Target, single-strand DNA-binding protein (RPA): MTTIDEAKNMRSGINVEGTVERKSEVRNVNTKAGSTVDVADAMLVDNGMEIKITLWAEDANNIQNGDKIKIENGYTNEFKGEVQLGKGKFGKLEKI

Starting antibody Fv, heavy (HC) and light (LC) variable domains: VH: QLQLQESGPGLVKPSETLTLTCTVSGGSVDSENTFWVWIRQPPGKGLEWIGHILGGEPPNYNPSLKSRVTVSVDTSKNQFSLKLNSVAATDTALYYCARDIYNKDRSGIDIWGQGTLVTVSS VL: QSALTQPASVSGSPGQSITISCTGTSSDIGKSNLVSWYQQHPGKAPELMIYKVSKRPSGVSDRFSGSKSGNTASLTISGLQAEDEADYYCSSYGSGNRIVFGGGTKLTVL

Predicted complex (target, then binder):
Amino acid sequence: MTTIDEAKNMRSGINVEGTVERKSEVRNVNTKAGSTVDVADAMLVDNGMEIKITLWAEDANNIQNGDKIKIENGYTNEFKGEVQLGKGKFGKLEKI
Amino acid sequence: QLQLQESGPGLVKPSETLTLTCTVSGGSVDSENTFWVWIRQPPGKGLEWIGHILGGEPPNYNPSLKSRVTVSVDTSKNQFSLKLNSVAATDTALYYCARDIYNKDRSGIDIWGQGTLVTVSS
Amino acid sequence: QSALTQPASVSGSPGQSITISCTGTSSDIGKSNLVSWYQQHPGKAPELMIYKVSKRPSGVSDRFSGSKSGNTASLTISGLQAEDEADYYCSSYGSGNRIVFGGGTKLTVL
């Protein structure tokens, strides 16, 4: 288990918990394989720390503001100067 | 046992798109805790990270190149690729694909392709 | 325009020890446990010599050691040999899972 600020300096295998805040509207986007997937952005917040998260597919629809979640085996990337955390296909996300 | 092989053109004209492909053998491009990396080295100069990707997830890019670069994975061919748009003479370099492993025990770019020289010239 | 600063060159005589420094920010070096070092002989791909600051991959001589103090990582090569003549690059991972390299150090064995 790591803090949100620690996670920002990690690469993968990230285990964090927090509360979902400021969830965006769900968008439907095209994949490179020619299908579509639902996506939403939100913040994961804990102890005054926060990180942007991306919610894909069923998570985009099932996770709401105020939910407490745990992400296991997450990974980070940076886009337009902002560090983001995702679970990816190798991780998992669950309400706690 | 894991081996990486770069392929692509050796000569590209200015303003065109450079496309390179790395074929992974002896392992899966869809491996957990493995980042597939593109690195270049201009003649006589140091190493420059271009970008990398974990199993088809959103890639990470060098900020200085991010507007021009795309890294992607093709799991059906066990390959990952680099596209660099709008090339100029300053993009002339030796291009490497590489494996960057990251787990509780290991870290670092421990397997490199042999490199492929790309020259940008009229 | 390297994010990590290395000396351009260092030299030593056979049998001596030498140290190559790599200085960066707190986020790139000071707080990082993921500093790596690479050796590159002319015409060859780089080879990983040190990872996680001080660990050696299988097959790398124990003459190579790594350490870190504050915002400076160091590669030390003891018992210097002619084949150690090469370029050396440090590397770390910045925030958001970026890779940063030092500018490289040419080691000459006199």

The site spanned the target's K8 to G13 segment, strand residues N73, Y75 to E78 and V83, and the G88 to F90 loop. In the starting design, target R11 was surrounded by HC F35, HC Y102, LC L34, LC Y93 and LC N97, and formed a salt bridge with HC D100. CDR-H2 lay against target Y75 and F90, while HC D30 paired with target K89 and LC R98 with target E78.

All structures and changes in binding described here were computed predictions, with nothing measured in the lab. Numbering is sequential along each chain. Antibody residues carry HC or LC, and residues without a prefix belong to the target. Each mutant was compared with its parent, the best design up to that point.

HC L54Y replaced a CDR-H2 leucine that rested on Y75 and F90. The mutant ranked better than the starting design and became the parent. The tyrosine kept both aromatic partners and also reached S12, while the backbone of HC P58 gained a hydrogen bond to N77 and HC N60 lost one to the E78 backbone. The longer side chain probably helped by bridging the target's aromatic patch and the loop carrying S12.

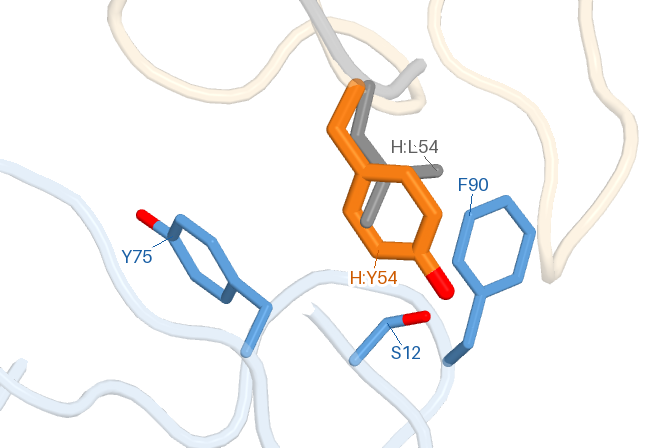
HC L54Y is shown with S12, Y75 and F90, with the old side chain in gray, the new one in orange and target residues in blue. In every panel, a dashed line is a polar contact in that particular model; some don't hold up in repeat predictions, and the text doesn't count them.

HC H52N and HC Y102F were made together, changing a CDR-H2 histidine that grazed R11 and a CDR-H3 tyrosine that lay against R11 and S12. The pair scored below the parent. The asparagine remained marginal, and the phenylalanine added contact with M10 and a backbone hydrogen bond to S12. Elsewhere, the bond from HC P58 to N77 and the packing of HC D30 against K89 disappeared. Those losses may have outweighed the gains, but neither substitution could be singled out.

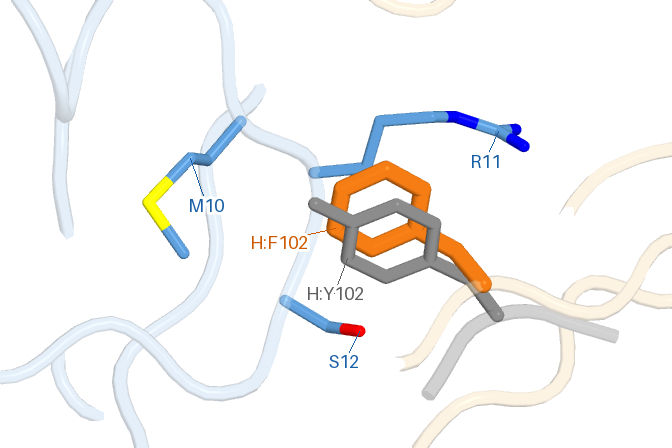
HC Y102F is shown beside target M10, R11 and S12.

LC S95D put an acid in place of a CDR-L3 serine at the fringe of K8 and V83. Predicted affinity was essentially unchanged, and the parent was kept. The aspartate settled against V83 but made no salt bridge with K8, suggesting that its charge found little use there.

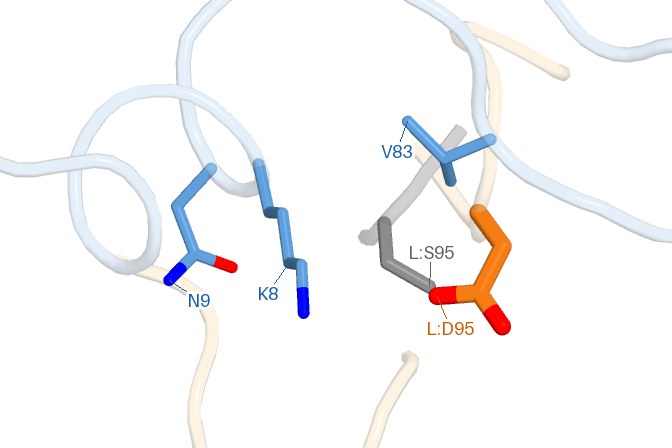
LC S95D is shown near target K8, N9 and V83.

HC F35D was combined with LC N97Q. The CDR-H1 phenylalanine had packed against R11 and S12, and the CDR-L3 asparagine had hydrogen-bonded to R11 and the T76 backbone. This mutant ranked far worse. It could not be placed reliably on the target, so its contacts were unknown. Disturbing two neighbors of R11 at once was a plausible cause.

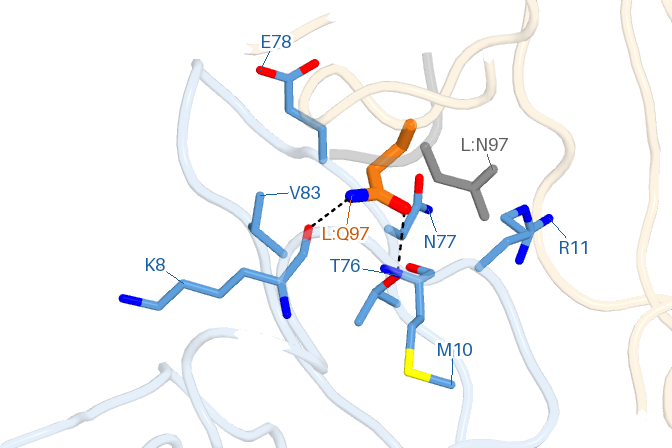
LC N97Q is shown among target residues including R11, T76, N77 and E78.

HC G55L added a side chain to a CDR-H2 glycine that only brushed K89 and F90. It scored above the parent and was carried forward. The leucine packed against both residues, probably supplying nonpolar cover for the ring of F90 and the aliphatic stem of K89. The pose also shifted: HC F35 traded S12 for Y75, HC N33 bonded to the G13 backbone, and the HC Y102 backbone bonded to S12. Some of the benefit may have come from this rearrangement.

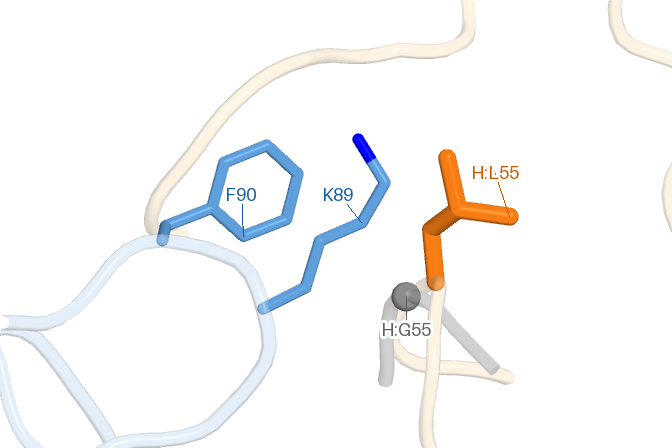
HC G55L is shown with target K89 and F90.

LC S95Y enlarged the CDR-L3 serine, which in the shifted pose lightly touched R11 and E78. Predicted affinity was lower. The tyrosine made only glancing contact with E78, and the backbone hydrogen bonds from LC Y93 and LC G94 to R11 were lost, although CDR-H3 gained contacts. The ring seemed to unsettle its loop without finding a surface of its own.

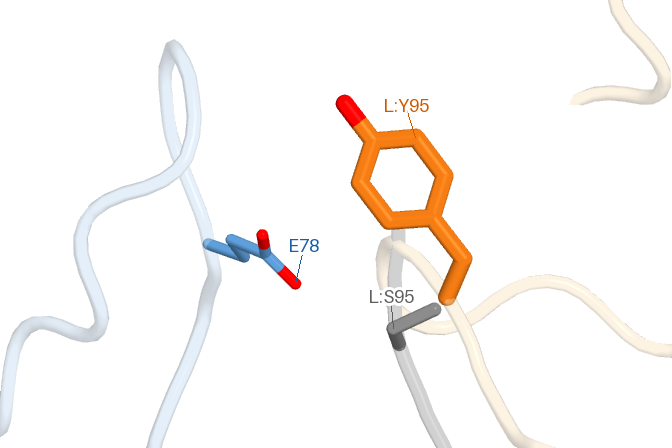
LC S95Y is shown next to target E78.

HC Y54F removed the hydroxyl from the tyrosine lying across S12, Y75 and F90. The mutant scored far below the parent. The phenylalanine retained the same partners, though neighboring HC L55 lost its contact with F90. The hydroxyl may have helped position the loop, but no hydrogen bond from it to the target was seen, and the contacts did not explain so large a drop.

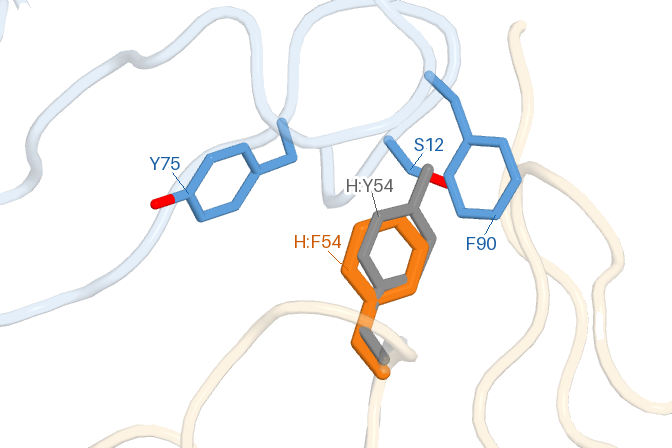
HC Y54F is shown with target S12, Y75 and F90.

HC Y102T and LC Y93D replaced two tyrosines that flanked R11 from CDR-H3 and CDR-L3. Together they ranked worse. Both new residues preserved the earlier contacts, and the aspartate added a salt bridge to R11. The charge pair apparently did not make up for the broad ring surfaces removed, though the share of each substitution was unknown.

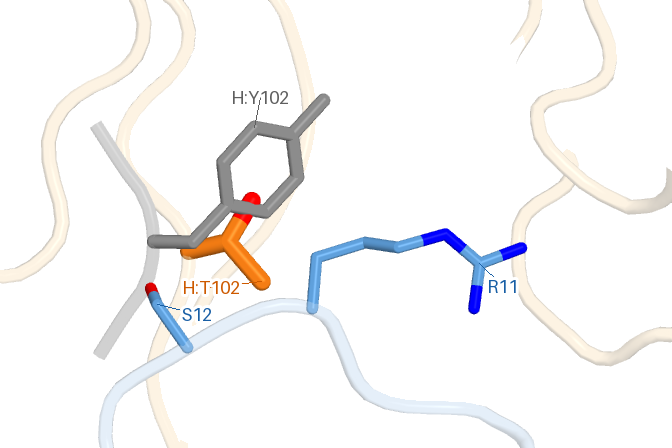
HC Y102T is shown beside target R11 and S12.

LC Y93L changed only the light-chain tyrosine, which had both packed against R11 and bonded to it through the backbone. The result scored below the parent. Leucine still touched R11, but the backbone bonds from this position and LC G94 were gone. A flat aromatic ring may hold the arginine against the loop better than a branched side chain does.

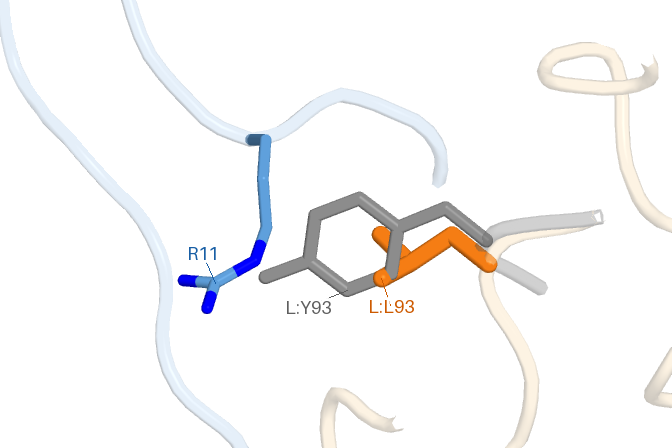
LC Y93L is shown with target R11.

HC G56Q altered a CDR-H2 glycine in faint contact with K89. Predicted affinity was much lower. The glutamine found no consistent partner, HC Y54 came away from F90, and HC F35 came away from Y75. Glycine allows backbone shapes that other residues disfavor, and here it probably let the loop seat its neighbors.

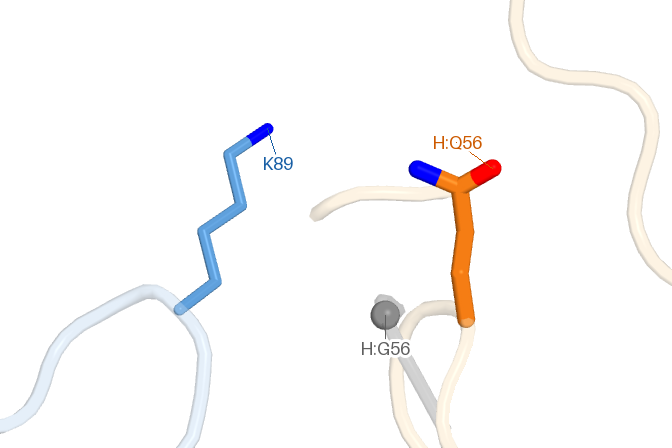
HC G56Q is shown near target K89.

HC F35V was paired with LC N97P. In this parent the phenylalanine lay against R11 and Y75, while the asparagine touched E78 and bonded to its backbone. The mutant ranked far worse, and no dependable binding pose emerged. Valine offers less surface than phenylalanine, and proline restricts the backbone and lacks asparagine's hydrogen-bond donors, so either could have been responsible.

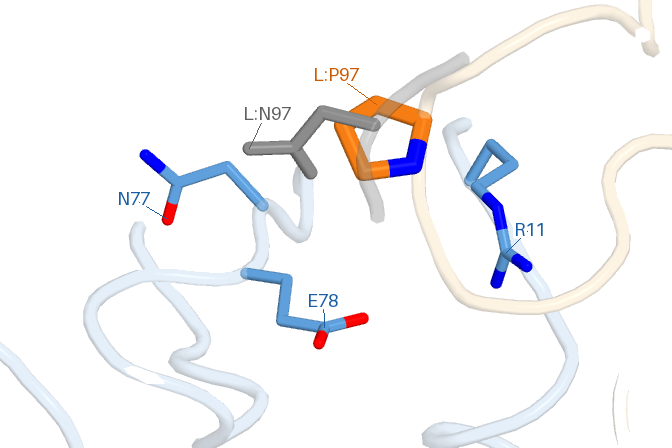
LC N97P, laid onto the parent's pose, is shown with target R11, N77 and E78.

HC Y54W placed a larger ring where tyrosine met S12, Y75 and F90. It scored far below the parent. The modelled complex was too uncertain to read contacts from, but the indole may have been too bulky for the space.

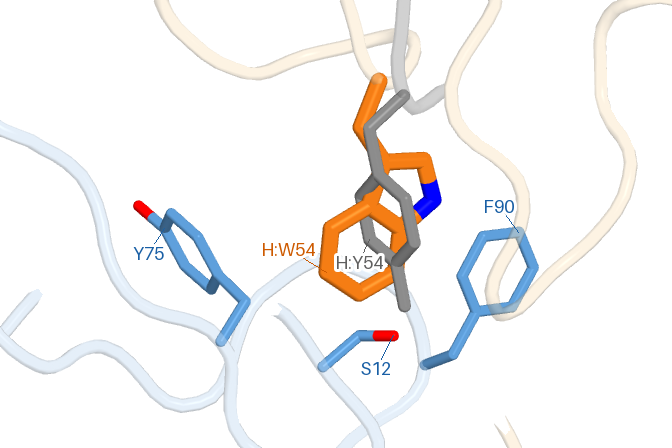
HC Y54W is shown alongside target S12, Y75 and F90.

HC Y54I offered the same target residues a branched aliphatic side chain in place of the tyrosine. Predicted affinity was again much lower, with no trustworthy pose. Leucine, phenylalanine, tryptophan and isoleucine had now each ranked below tyrosine, suggesting that the position depended on tyrosine's particular shape and polar tip more than on hydrophobicity.

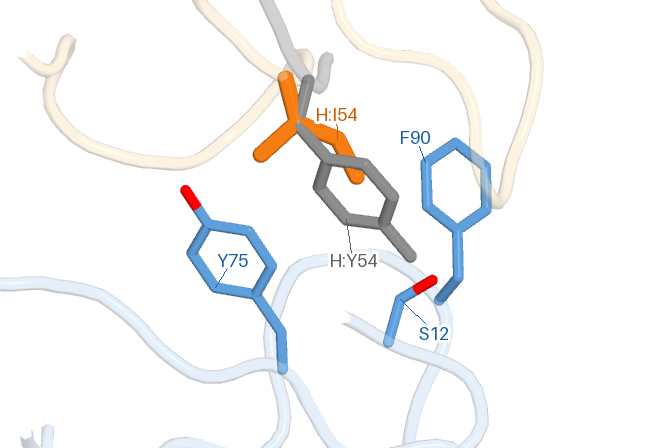
HC Y54I is shown with target S12, Y75 and F90.

HC S31T and LC N97R changed a CDR-H1 serine at the edge of F90 and the CDR-L3 asparagine that engaged E78. This mutant ranked better, and both substitutions passed into the parent. The threonine stayed peripheral, whereas the arginine hydrogen-bonded to T76 and the K8 backbone and lay along N77, E78 and V83. HC F35 also regained S12, although the CDR-L3 backbone bonds to R11 were lost. The arginine's reach across the strands made it the likelier contributor, but it was never tested alone.

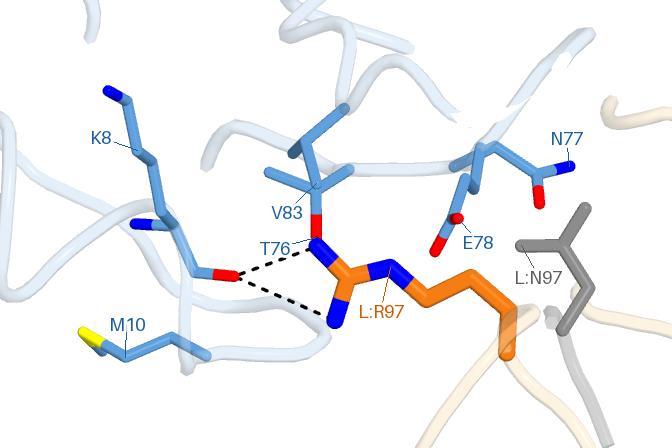
LC N97R is shown among target K8, M10, T76, N77, E78 and V83.

HC F35D and LC Y93D put acids in place of the phenylalanine touching R11, S12 and Y75 and the tyrosine touching R11. The combination scored far below the parent. Both aspartates formed salt bridges with R11, but HC D35 did not reach S12 or Y75, and HC Y102 lost its packing against R11. That arginine already had a counter-charge in HC D100, so extra acids probably paid a cost for shedding water while taking away aromatic cover.

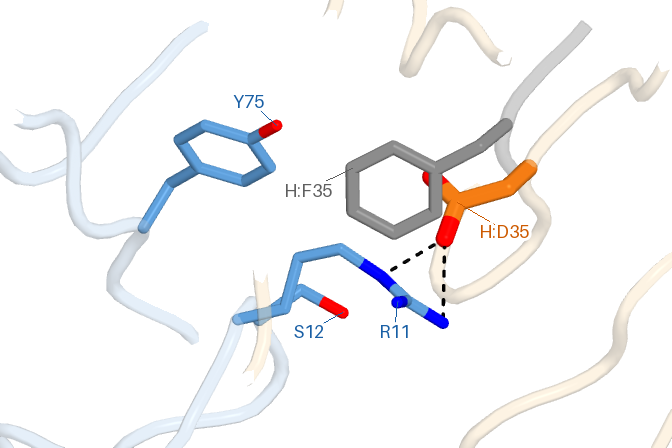
HC F35D is shown with target R11, S12 and Y75.

HC Y102K introduced a positive charge where the CDR-H3 tyrosine covered M10, R11 and S12. It ranked far worse. The lysine touched R11 and made a backbone bond to S12, but R11 lost its salt bridge with HC D100 and its contact with LC L34, and ended up close to LC R97. Crowding of like charges, together with loss of the ring, likely disrupted the pocket around R11.

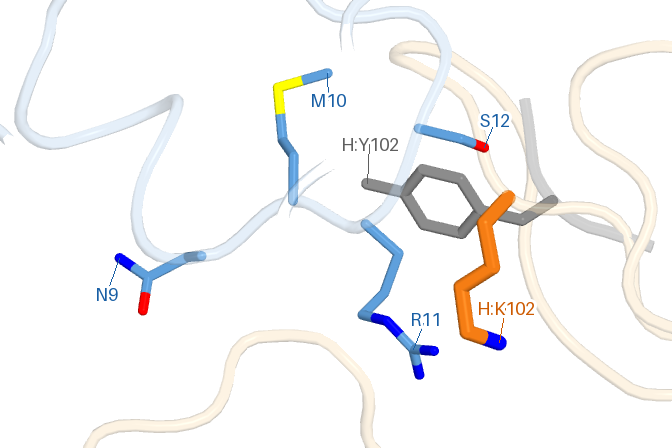
HC Y102K is shown beside target N9, M10, R11 and S12.

HC E57R reversed the charge of a CDR-H2 glutamate that leaned on Y75. Predicted affinity was far lower than the parent's. The arginine still touched Y75, so the contacts gave no explanation. Repulsion from nearby K89 was one possibility.

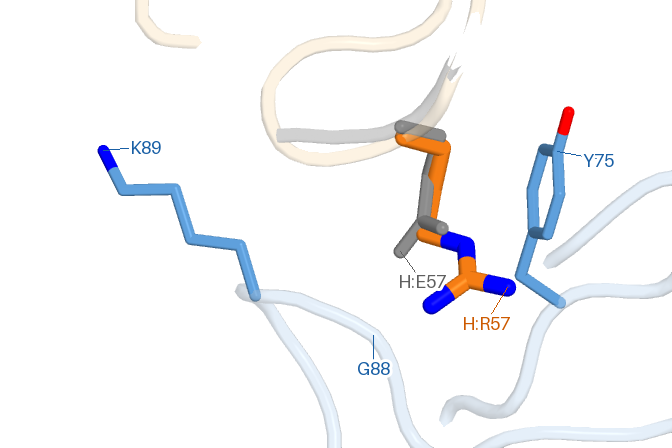
HC E57R is shown with target Y75, G88 and K89.

The best design overall carried HC S31T, HC L54Y, HC G55L and LC N97R. It ranked far better than the starting design, and its interface was predicted with confidence.

Final Fv: VH: QLQLQESGPGLVKPSETLTLTCTVSGGSVDTENTFWVWIRQPPGKGLEWIGHIYLGEPPNYNPSLKSRVTVSVDTSKNQFSLKLNSVAATDTALYYCARDIYNKDRSGIDIWGQGTLVTVSS VL: QSALTQPASVSGSPGQSITISCTGTSSDIGKSNLVSWYQQHPGKAPELMIYKVSKRPSGVSDRFSGSKSGNTASLTISGLQAEDEADYYCSSYGSGRRIVFGGGTKLTVL

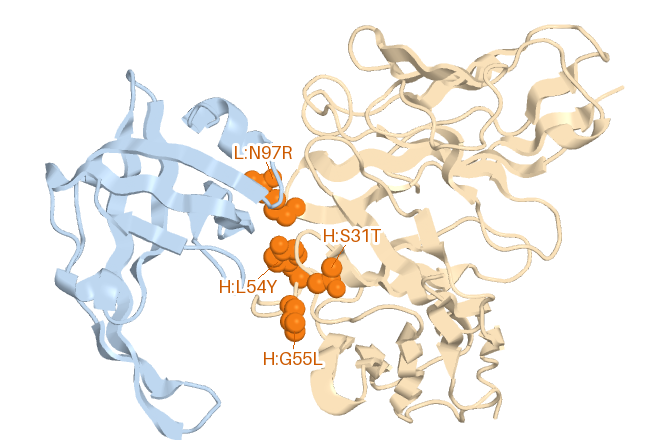
The whole final complex is shown with the target in pale blue, the binder in pale orange and the side chains that differ from the start as orange spheres.

Taken together, the predictions favored a binder that enclosed target R11 with aromatic side chains at HC 35, HC 102 and LC 93, with HC D100 as the counter-charge. The evidence for HC F35 came only from double mutants. Over Y75, K89 and F90, they favored tyrosine specifically at HC 54, leucine at HC 55, glycine at HC 56 and glutamate over arginine at HC 57. Along T76 to E78 and V83, they favored a long hydrogen-bond donor, arginine, at LC 97, at least in company with HC T31.

The predictions argued against trading the rings around R11 for acids, even when salt bridges formed, and against positive charge at HC 57 or HC 102. They also disfavored a bulky ring at LC 95, where a small serine or aspartate served about equally well.